# Tuning a nanobody against a Chryseobacterium sorting domain protein

The target was a secretion system C-terminal sorting domain-containing protein from Chryseobacterium, possibly just one domain of it: MAIDDLTWTCYSTLGVNESTKSVQLPIYPNPIKNSEYLYLNKKVNEILIYNSEGRLIKKSNLKSNSILINDLLKGMYFLKTENTTQKFIVN

The starting binder was a 115-residue nanobody: QVQLVESGGALVQPGGSLRLSCAASGFTLGDNIVRWYRQAPGKEREWVAGMFVKDGLTSYEDSVKGRFTISRDDARNTVYLQMNSLKPEDTAVYYCNVGDDEEYWGQGTQVTVSS

Modelled complex:
Amino acid sequence: MAIDDLTWTCYSTLGVNESTKSVQLPIYPNPIKNSEYLYLNKKVNEILIYNSEGRLIKKSNLKSNSILINDLLKGMYFLKTENTTQKFIVN
Amino acid sequence: QVQLVESGGALVQPGGSLRLSCAASGFTLGDNIVRWYRQAPGKEREWVAGMFVKDGLTSYEDSVKGRFTISRDDARNTVYLQMNSLKPEDTAVYYCNVGDDEEYWGQGTQVTVSS
Repeated sequence: MAIDDLTWTCYSTLGVNESTKSVQLPIYPNPIKNSEYLYLNKKVNEILIYNSEGRLIKKSNLKSNSILINDLLKGMYFLKTENTTQKFIVN
Repeated sequence: QVQLVESGGALVQPGGSLRLSCAASGFTLGDNIVRWYRQAPGKEREWVAGMFVKDGLTSYEDSVKGRFTISRDDARNTVYLQMNSLKPEDTAVYYCNVGDDEEYWGQGTQVTVSS
């Protein structure tokens, strides 16, 4: 039998070979401490940081793949770019 | 020409439910964060919930978490606030708000939770 179930089992059991979740832009480190840079995987034209209430607290208009996290209270924040929004934690 | 209109406020008994709408005209909600605020008489306006419309990410104030849910309808350019298990302390005028540098506010819709 030239056809066996190995390929089927791998795909159906794991579901990993298909990148069904490829949407999120990785940001690192997360969590992050103050006085550290938060990095993205590509340069972007604008980075916006929002607090947990959705109020803008920091904006960078310089084309960059990073932003300095400084003077933020511990807690949850959002990083928004032109294409994506992601949560991160300051601790 | 830019306008936000809240609707759906009503008088309801404790434990009841309401769905508020925030409809936008003159601009598309799709790239905005939509925020819900409420203000009871004699009190400062307080944040209730928010949604980054494009990504669907939401956040809620602790006292409404699990009871209130934001959703969107892109075809109607509208965001909803589903309010369940309503309590008398939820009584307020509810406002939607969008924008960062240039903000827009609706005129508000009255929610009254009373026996």

The site combined the target's strand residues Tyr50, Met76, Phe78, Lys80 and Thr85 with loops bearing Ser52 through Leu56, Glu82 and Asn83. The nanobody met it with all three binding loops (CDR1, CDR2 and CDR3) and part of its framework. Numbering runs sequentially along each chain, without an antibody scheme.

All structures and binding effects here were predicted by computer, not measured in a laboratory. Each design mutated the working design, meaning the best nanobody so far, and was compared with it.

## 1. Ile33His/Asp55Ser

In CDR1, Ile33 rested against the target's Tyr50, while Asp55 in CDR2 packed on and hydrogen-bonded to the target's Thr85. The pair of mutations was predicted to weaken binding, so the starting nanobody remained the working design.

The pose shifted, with His33 lying against the target's Gly54 and Ser55 only grazing Thr85. Loosening both original contacts may have been the cost, though neither mutation could be singled out.

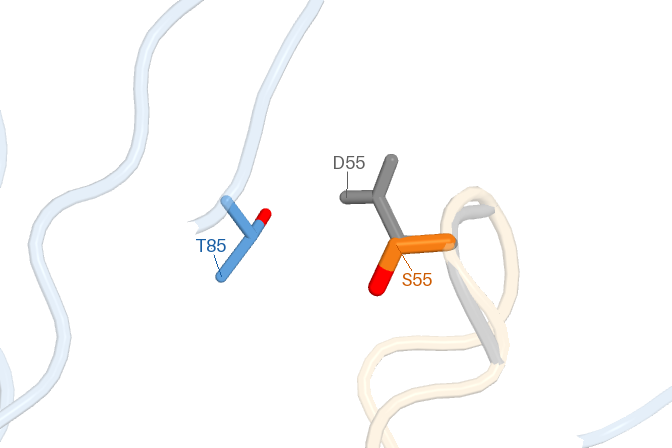
Asp55Ser beside the target's Thr85, with the old binder overlaid on the new pose, the old side chain gray, the new one orange and target residues blue. In every panel, a dashed line is a polar contact in that particular model; the description keeps to bonds found in a majority of the models.

## 2. Leu57Val/Glu102Gly

Leu57 in CDR2 lay against the target's Phe78 and Thr85, whereas Glu102 in CDR3 had no lasting contact. Together, the mutations were predicted to be severely damaging and were dropped.

No reliable pose emerged. Valine shortens a hydrophobic contact and glycine can loosen a loop, but their effects could not be separated here.

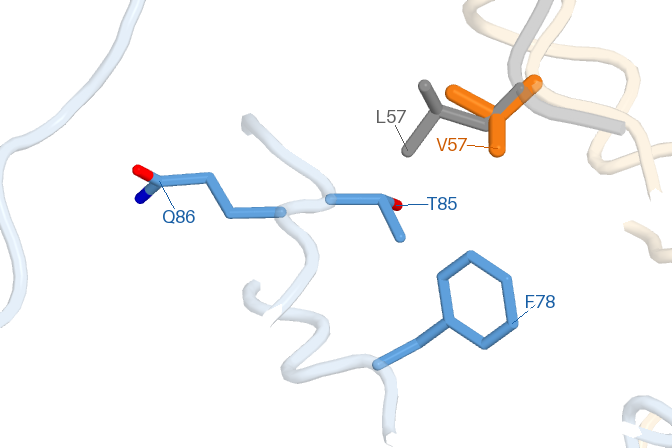
Leu57Val overlaid on the earlier pose, near the target's Phe78, Thr85 and Gln86.

## 3. Leu57Gly

This mutation removed the side chain that covered the target's Phe78 and Thr85. The design was predicted to bind far more weakly and could not be placed with confidence.

Glycine offers no nonpolar side chain to lay against a phenyl ring and adds flexibility to CDR2, either of which could explain the loss.

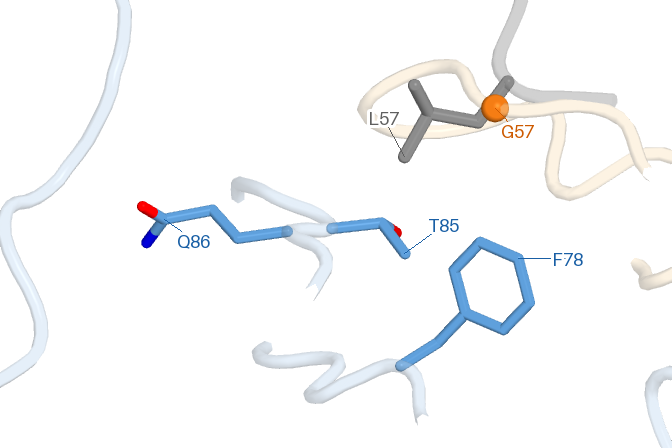
Leu57Gly overlaid on the earlier pose, by the target's Phe78 and Thr85.

## 4. Arg35Tyr/Phe52Trp

Arg35 in CDR1 hydrogen-bonded to the backbone of the target's Gly54 and packed against its Arg55, despite their like charges. Phe52 in CDR2 nestled among the target's Tyr50, Phe78, Lys80 and Thr85. Replacing both was predicted to weaken binding sharply.

The complex had no dependable arrangement. Tryptophan may have been too bulky, or tyrosine unable to reproduce the arginine's hydrogen bond.

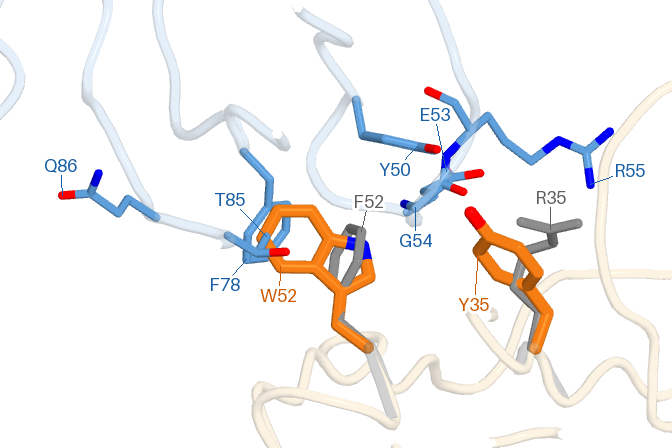
Arg35Tyr/Phe52Trp overlaid on the earlier pose, with the target's Tyr50, Gly54, Arg55 and Phe78.

## 5. Ile33Pro/Phe52Tyr

Both Ile33 and Phe52 touched the target's Tyr50, with the phenylalanine also reaching Phe78, Lys80 and Thr85. This combination was predicted to be highly damaging.

Its pose was uncertain. Proline constrains the backbone, and tyrosine brings a hydroxyl that needs room and a partner, so either could have disturbed the fit.

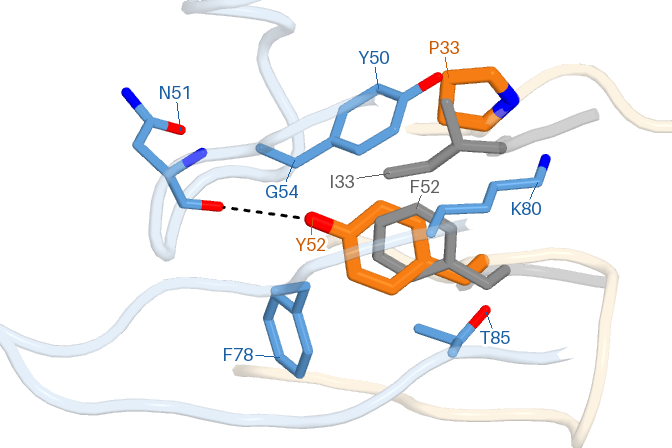
Ile33Pro/Phe52Tyr near the target's Tyr50, Gly54, Phe78 and Lys80.

## 6. Ile33Thr/Lys54Gln

Ile33 leaned on the target's Tyr50, and Lys54 in CDR2 donated a hydrogen bond to the backbone of the target's Glu82. The resulting nanobody was predicted to bind more weakly and was set aside.

Thr33 moved to the target's Gly54, and Gln54 found no steady partner. The binder's Tyr37 gained a hydrogen bond to the target's Glu53, but Phe52 lost touch with the target's Lys80. As in design 1, a more polar residue at position 33 left Tyr50, hinting that this ring favored a nonpolar neighbor.

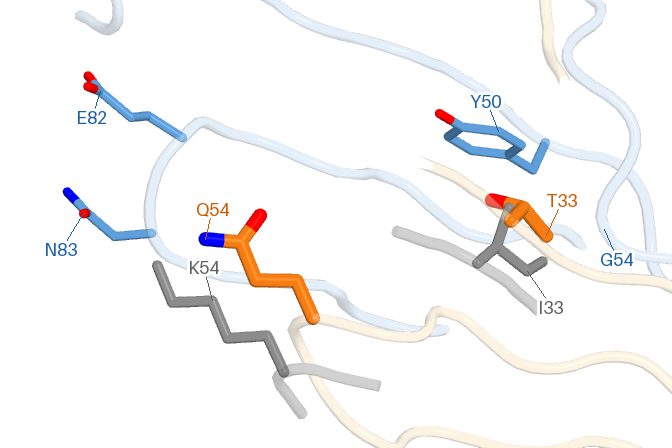
Ile33Thr/Lys54Gln with the target's Tyr50, Gly54, Glu82 and Asn83.

## 7. Leu57Arg/Asp100Glu

Leu57 covered the target's Phe78 and Thr85, while Asp100 in CDR3 packed against and hydrogen-bonded to the target's Tyr50. These mutations were predicted to weaken binding greatly.

No trustworthy pose remained. Arginine may have put charge on a largely nonpolar patch, or the longer glutamate may have misplaced the acid group.

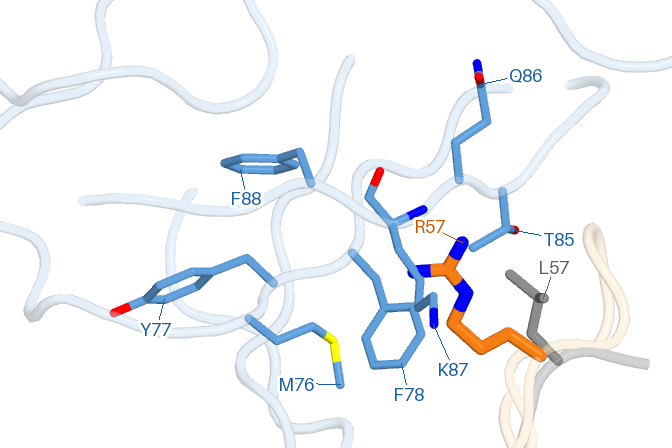
Leu57Arg overlaid on the earlier pose, near the target's Met76, Phe78, Thr85 and Lys87.

## 8. Phe52Leu/Lys54Tyr

Phe52 sat among the target's Tyr50, Phe78, Lys80 and Thr85, and Lys54 bonded to the backbone of its Glu82. With both replaced, the design was predicted to bind much more weakly.

It had no convincing placement. Losing either the phenyl ring or the lysine's hydrogen bond could have contributed.

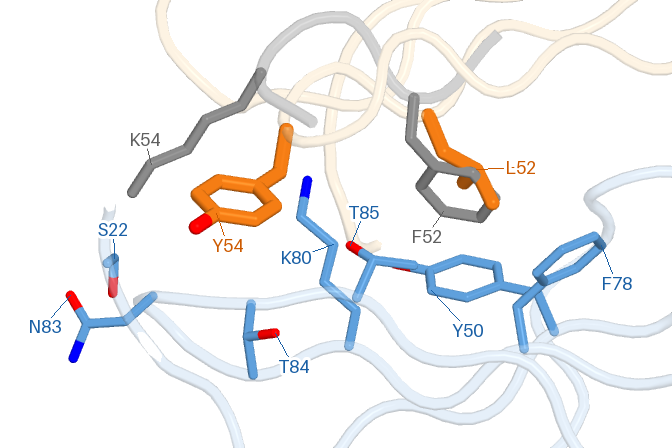
Phe52Leu/Lys54Tyr near the target's Tyr50, Phe78, Lys80 and Asn83.

## 9. Phe52Leu

Here only Phe52 changed, at its station between the target's Tyr50, Phe78, Lys80 and Thr85. The mutation was predicted to be severely damaging by itself, again leaving the pose unresolved.

It could therefore have accounted for design 8. Leucine is hydrophobic, but probably could not match a flat ring's fit against the target's aromatic side chains.

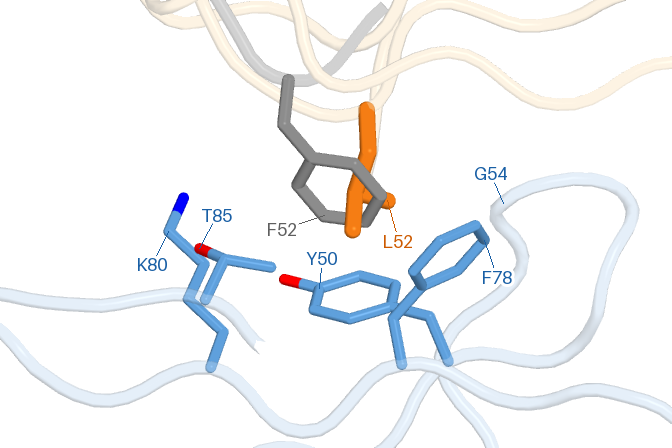
Phe52Leu with the target's Tyr50, Phe78, Lys80 and Thr85.

## 10. Asp55Leu

Asp55 touched the target's Thr85 and hydrogen-bonded to it. Substituting leucine was predicted to weaken binding drastically, and no credible pose was found.

Leucine has a similar outline but no side-chain hydrogen bonding, which suggested that this spot suited a compact polar residue.

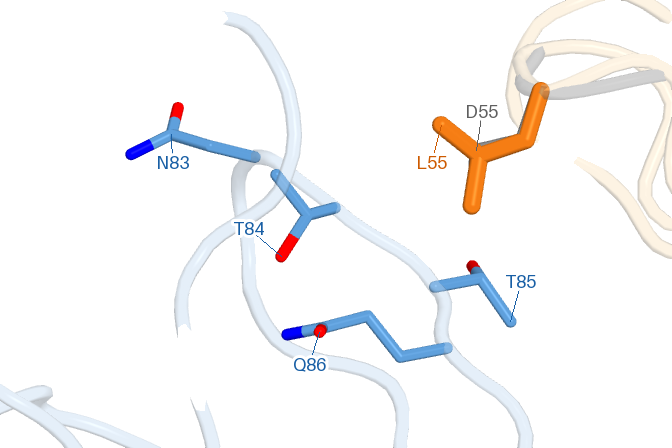
Asp55Leu overlaid on the earlier pose, beside the target's Asn83, Thr84 and Thr85.

## 11. Asp55Leu/Leu57Asp

This pair exchanged two CDR2 residues: Asp55, bonded to the target's Thr85, and Leu57, resting on its Phe78 and Thr85. The swap was predicted to be very damaging, with no settled pose.

Aspartate at position 57 did not rescue Asp55Leu. The composition was unchanged, so the placement of polar and nonpolar groups evidently mattered.

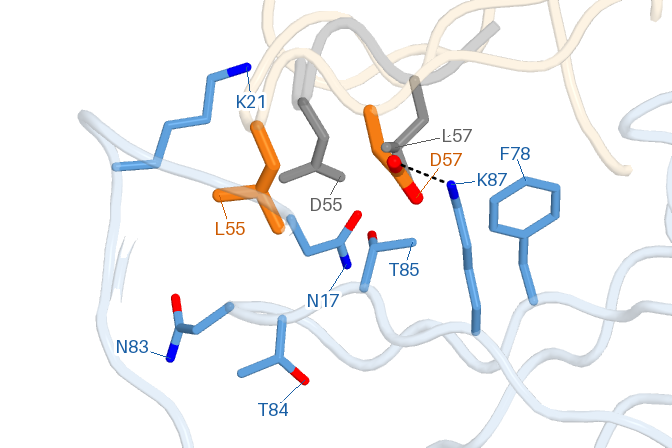
Asp55Leu/Leu57Asp near the target's Phe78, Asn83, Thr85 and Lys87.

## 12. Phe52Ile

Isoleucine replaced the ring that contacted the target's Tyr50, Phe78, Lys80 and Thr85. This nanobody was predicted to bind far more weakly, and its position on the target was unclear.

Two aliphatic replacements had now fared poorly on their own, suggesting that position 52 needed phenylalanine's shape as well as its hydrophobicity.

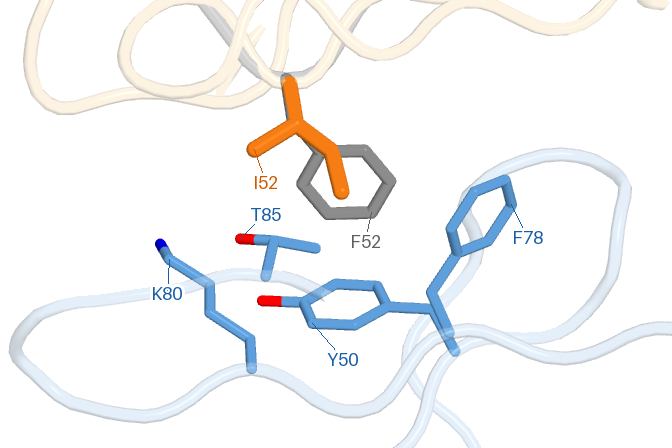
Phe52Ile overlaid on the earlier pose, among the target's Tyr50, Phe78, Lys80 and Thr85.

## 13. Arg35Lys/Leu57Thr

Arg35 engaged the target's Gly54 backbone and Arg55, while Leu57 packed on its Phe78 and Thr85. The two mutations were predicted to weaken binding substantially, leaving the starting nanobody as the working design.

No firm pose emerged. Lysine keeps the charge but lacks arginine's flat hydrogen-bonding group, and threonine brings a hydroxyl to a nonpolar contact. Either might have been responsible.

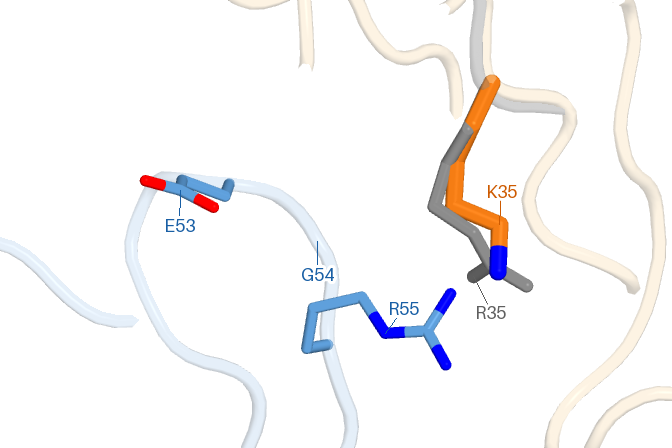
Arg35Lys overlaid on the earlier pose, next to the target's Glu53, Gly54 and Arg55.

## 14. Asp101Ala

Asp101 in CDR3 made no persistent contact with the target. Changing it to alanine was predicted to be advantageous, and this became the working design.

Ala101 made no steady contact either, and the binder's Lys54 lost its hydrogen bond to the target's Glu82 backbone. The contacts did not explain the gain, though removing one charge from an acidic stretch may have eased repulsion within CDR3.

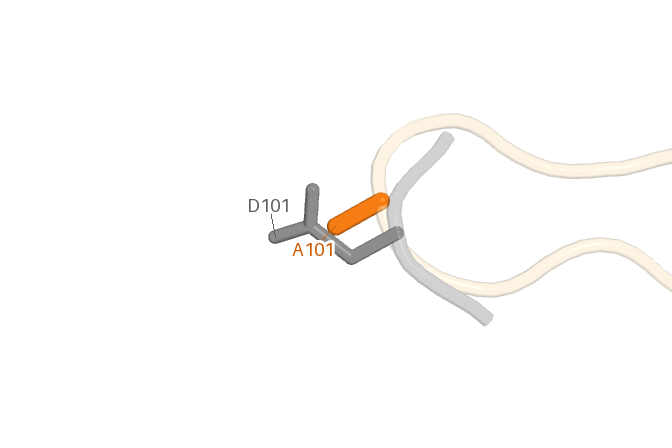
Asp101Ala with the old binder overlaid on the new pose and no target residue close enough to draw.

## 15. Asp55Ser/Ser59Asn

Asp55 bonded to the target's Thr85. Farther along CDR2, Ser59 hydrogen-bonded to the backbone of the target's Ser52 and touched its Phe78. The pair was predicted to strengthen binding and joined Asp101Ala in the working design.

Ser55 only brushed Thr85, but Asn59 kept both of serine's contacts and reached the target's Met76. The binder's Asp31 gained a salt bridge to the target's Lys80, Ile33 met the target's Gly54, and Lys54 recovered its bond to the target's Glu82. Meanwhile, the binder's Trp47 and Thr58 lost contacts with the target's Ser52 and Lys87, respectively. Asparagine's longer reach may have helped, although neither mutation was tried alone.

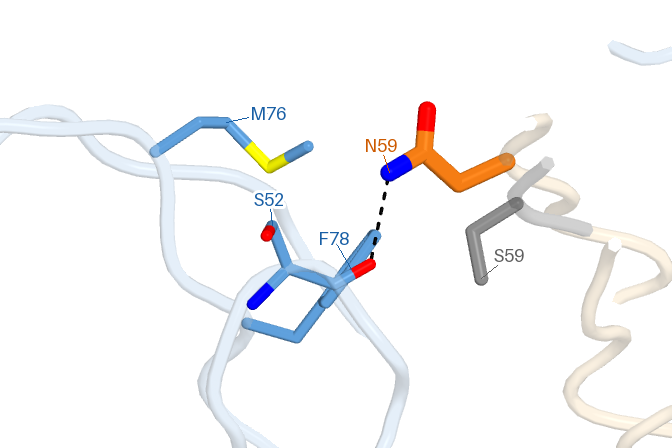
Ser59Asn with the target's Ser52, Met76 and Phe78.

## 16. Phe52His

Phe52 still lay against the target's Tyr50, Phe78, Lys80 and Thr85. With histidine there, the design was predicted to bind much more weakly and was not kept.

His52 hydrogen-bonded to and packed on Thr85 but lost the other contacts. The binder's Asn59 also left the target's Phe78, and Lys54 released the target's Glu82. A smaller, polar ring apparently could not replace phenylalanine's broad packing.

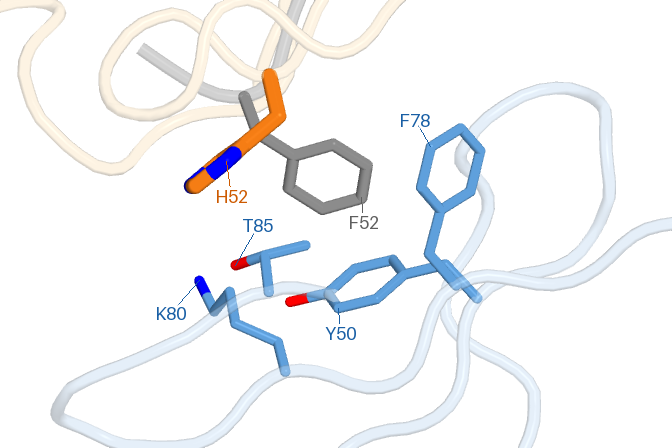
Phe52His among the target's Tyr50, Phe78, Lys80 and Thr85.

## 17. Asn59Ser/Glu102Gly

Asn59 bonded to the target's Ser52 backbone and touched its Met76 and Phe78, while Glu102 had no stable partner on the target. These mutations were predicted to be heavily damaging, so design 15 remained the working design.

Ser59 lost only Met76, and Gly102 made no steady contact. However, the target's Arg55 lost both its hydrogen bond with the binder's Tyr37 and its salt bridge with Glu103. Glycine may have unsettled neighboring Glu103, though the reversion at position 59 could also have contributed.

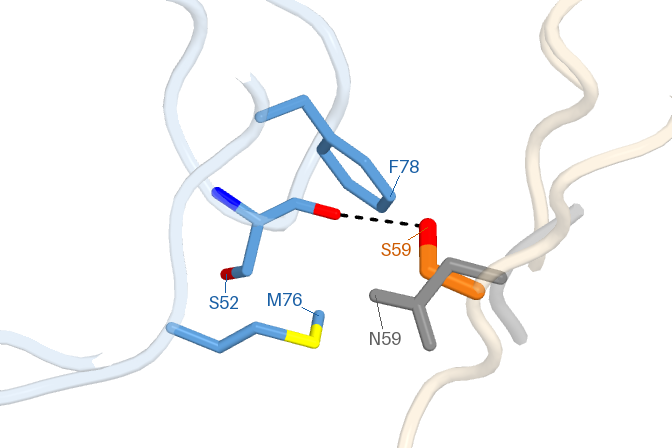
Asn59Ser beside the target's Ser52, Met76 and Phe78.

## 18. Ile33Val/Leu57Val

Ile33 now rested on the target's Gly54, and Leu57 on its Phe78 and Thr85. Trimming both to valine was predicted to strengthen binding, and the mutations were kept.

Val33 touched both Tyr50 and Gly54 of the target, Val57 preserved leucine's contacts, and the binder's Ser55 gained a hydrogen bond to Thr85. Smaller nonpolar side chains may have let the surfaces settle together. Leu57Val had also appeared in design 2, which pointed suspicion at Glu102Gly there, although the backgrounds differed.

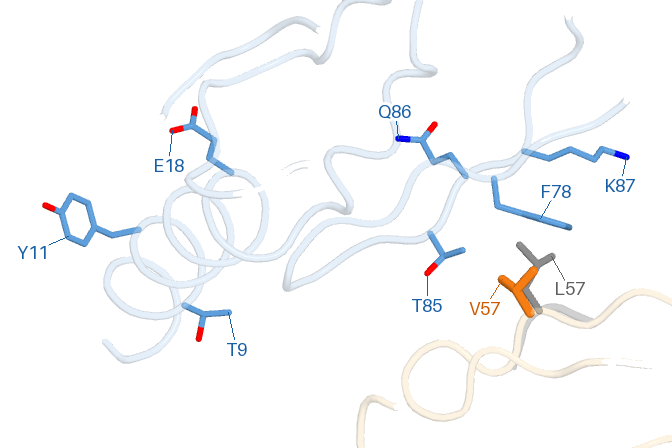
Leu57Val near the target's Phe78, Thr85, Gln86 and Lys87.

## What this target wants from a binder

Design 18, carrying Ile33Val/Asp55Ser/Leu57Val/Ser59Asn/Asp101Ala, was the best overall. It had a confidently modelled interface and was predicted to bind far more tightly than the starting nanobody.

Its sequence was: QVQLVESGGALVQPGGSLRLSCAASGFTLGDNVVRWYRQAPGKEREWVAGMFVKSGVTNYEDSVKGRFTISRDDARNTVYLQMNSLKPEDTAVYYCNVGDAEEYWGQGTQVTVSS

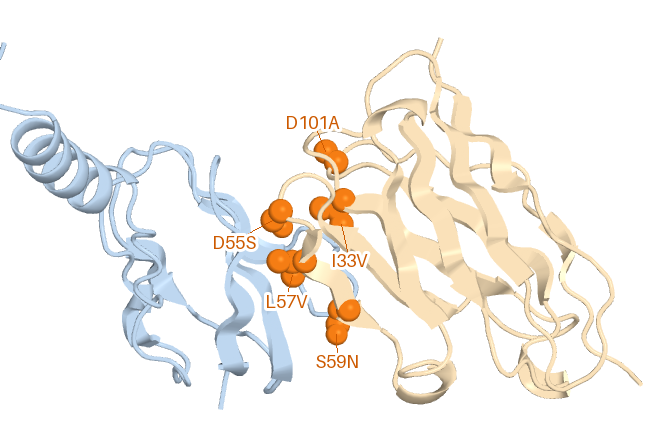
The final complex, with the target pale blue, the binder pale orange and side chains that differ from the start as orange spheres.

Above all, the predictions favored phenylalanine at binder position 52, packed among the target's Tyr50, Phe78, Lys80 and Thr85. Around it, they favored modest nonpolar side chains at 33 and 57, a small polar residue at 55 facing Thr85, and asparagine at 59 bonding to the target's Ser52 backbone. Alanine was preferred to aspartate at 101.

A polar network completed the modelled interface. The binder's Tyr37, Asn97 and Glu103 held the target's Arg55, Asp31 paired with its Lys80, and Asp100 bonded to its Tyr50. The binder's Arg35, Trp47 and Lys54 bonded to the target's backbone at Gly54, Glu53 and Glu82, respectively. None of these was mutated alone, so their individual worth remained uncertain.

The predictions argued most clearly against leucine, isoleucine or histidine at binder position 52, leucine at 55 and glycine at 57. On weaker evidence from paired mutations, they also disfavored polar residues at 33 and 57, replacing Arg35, and glycine at 102.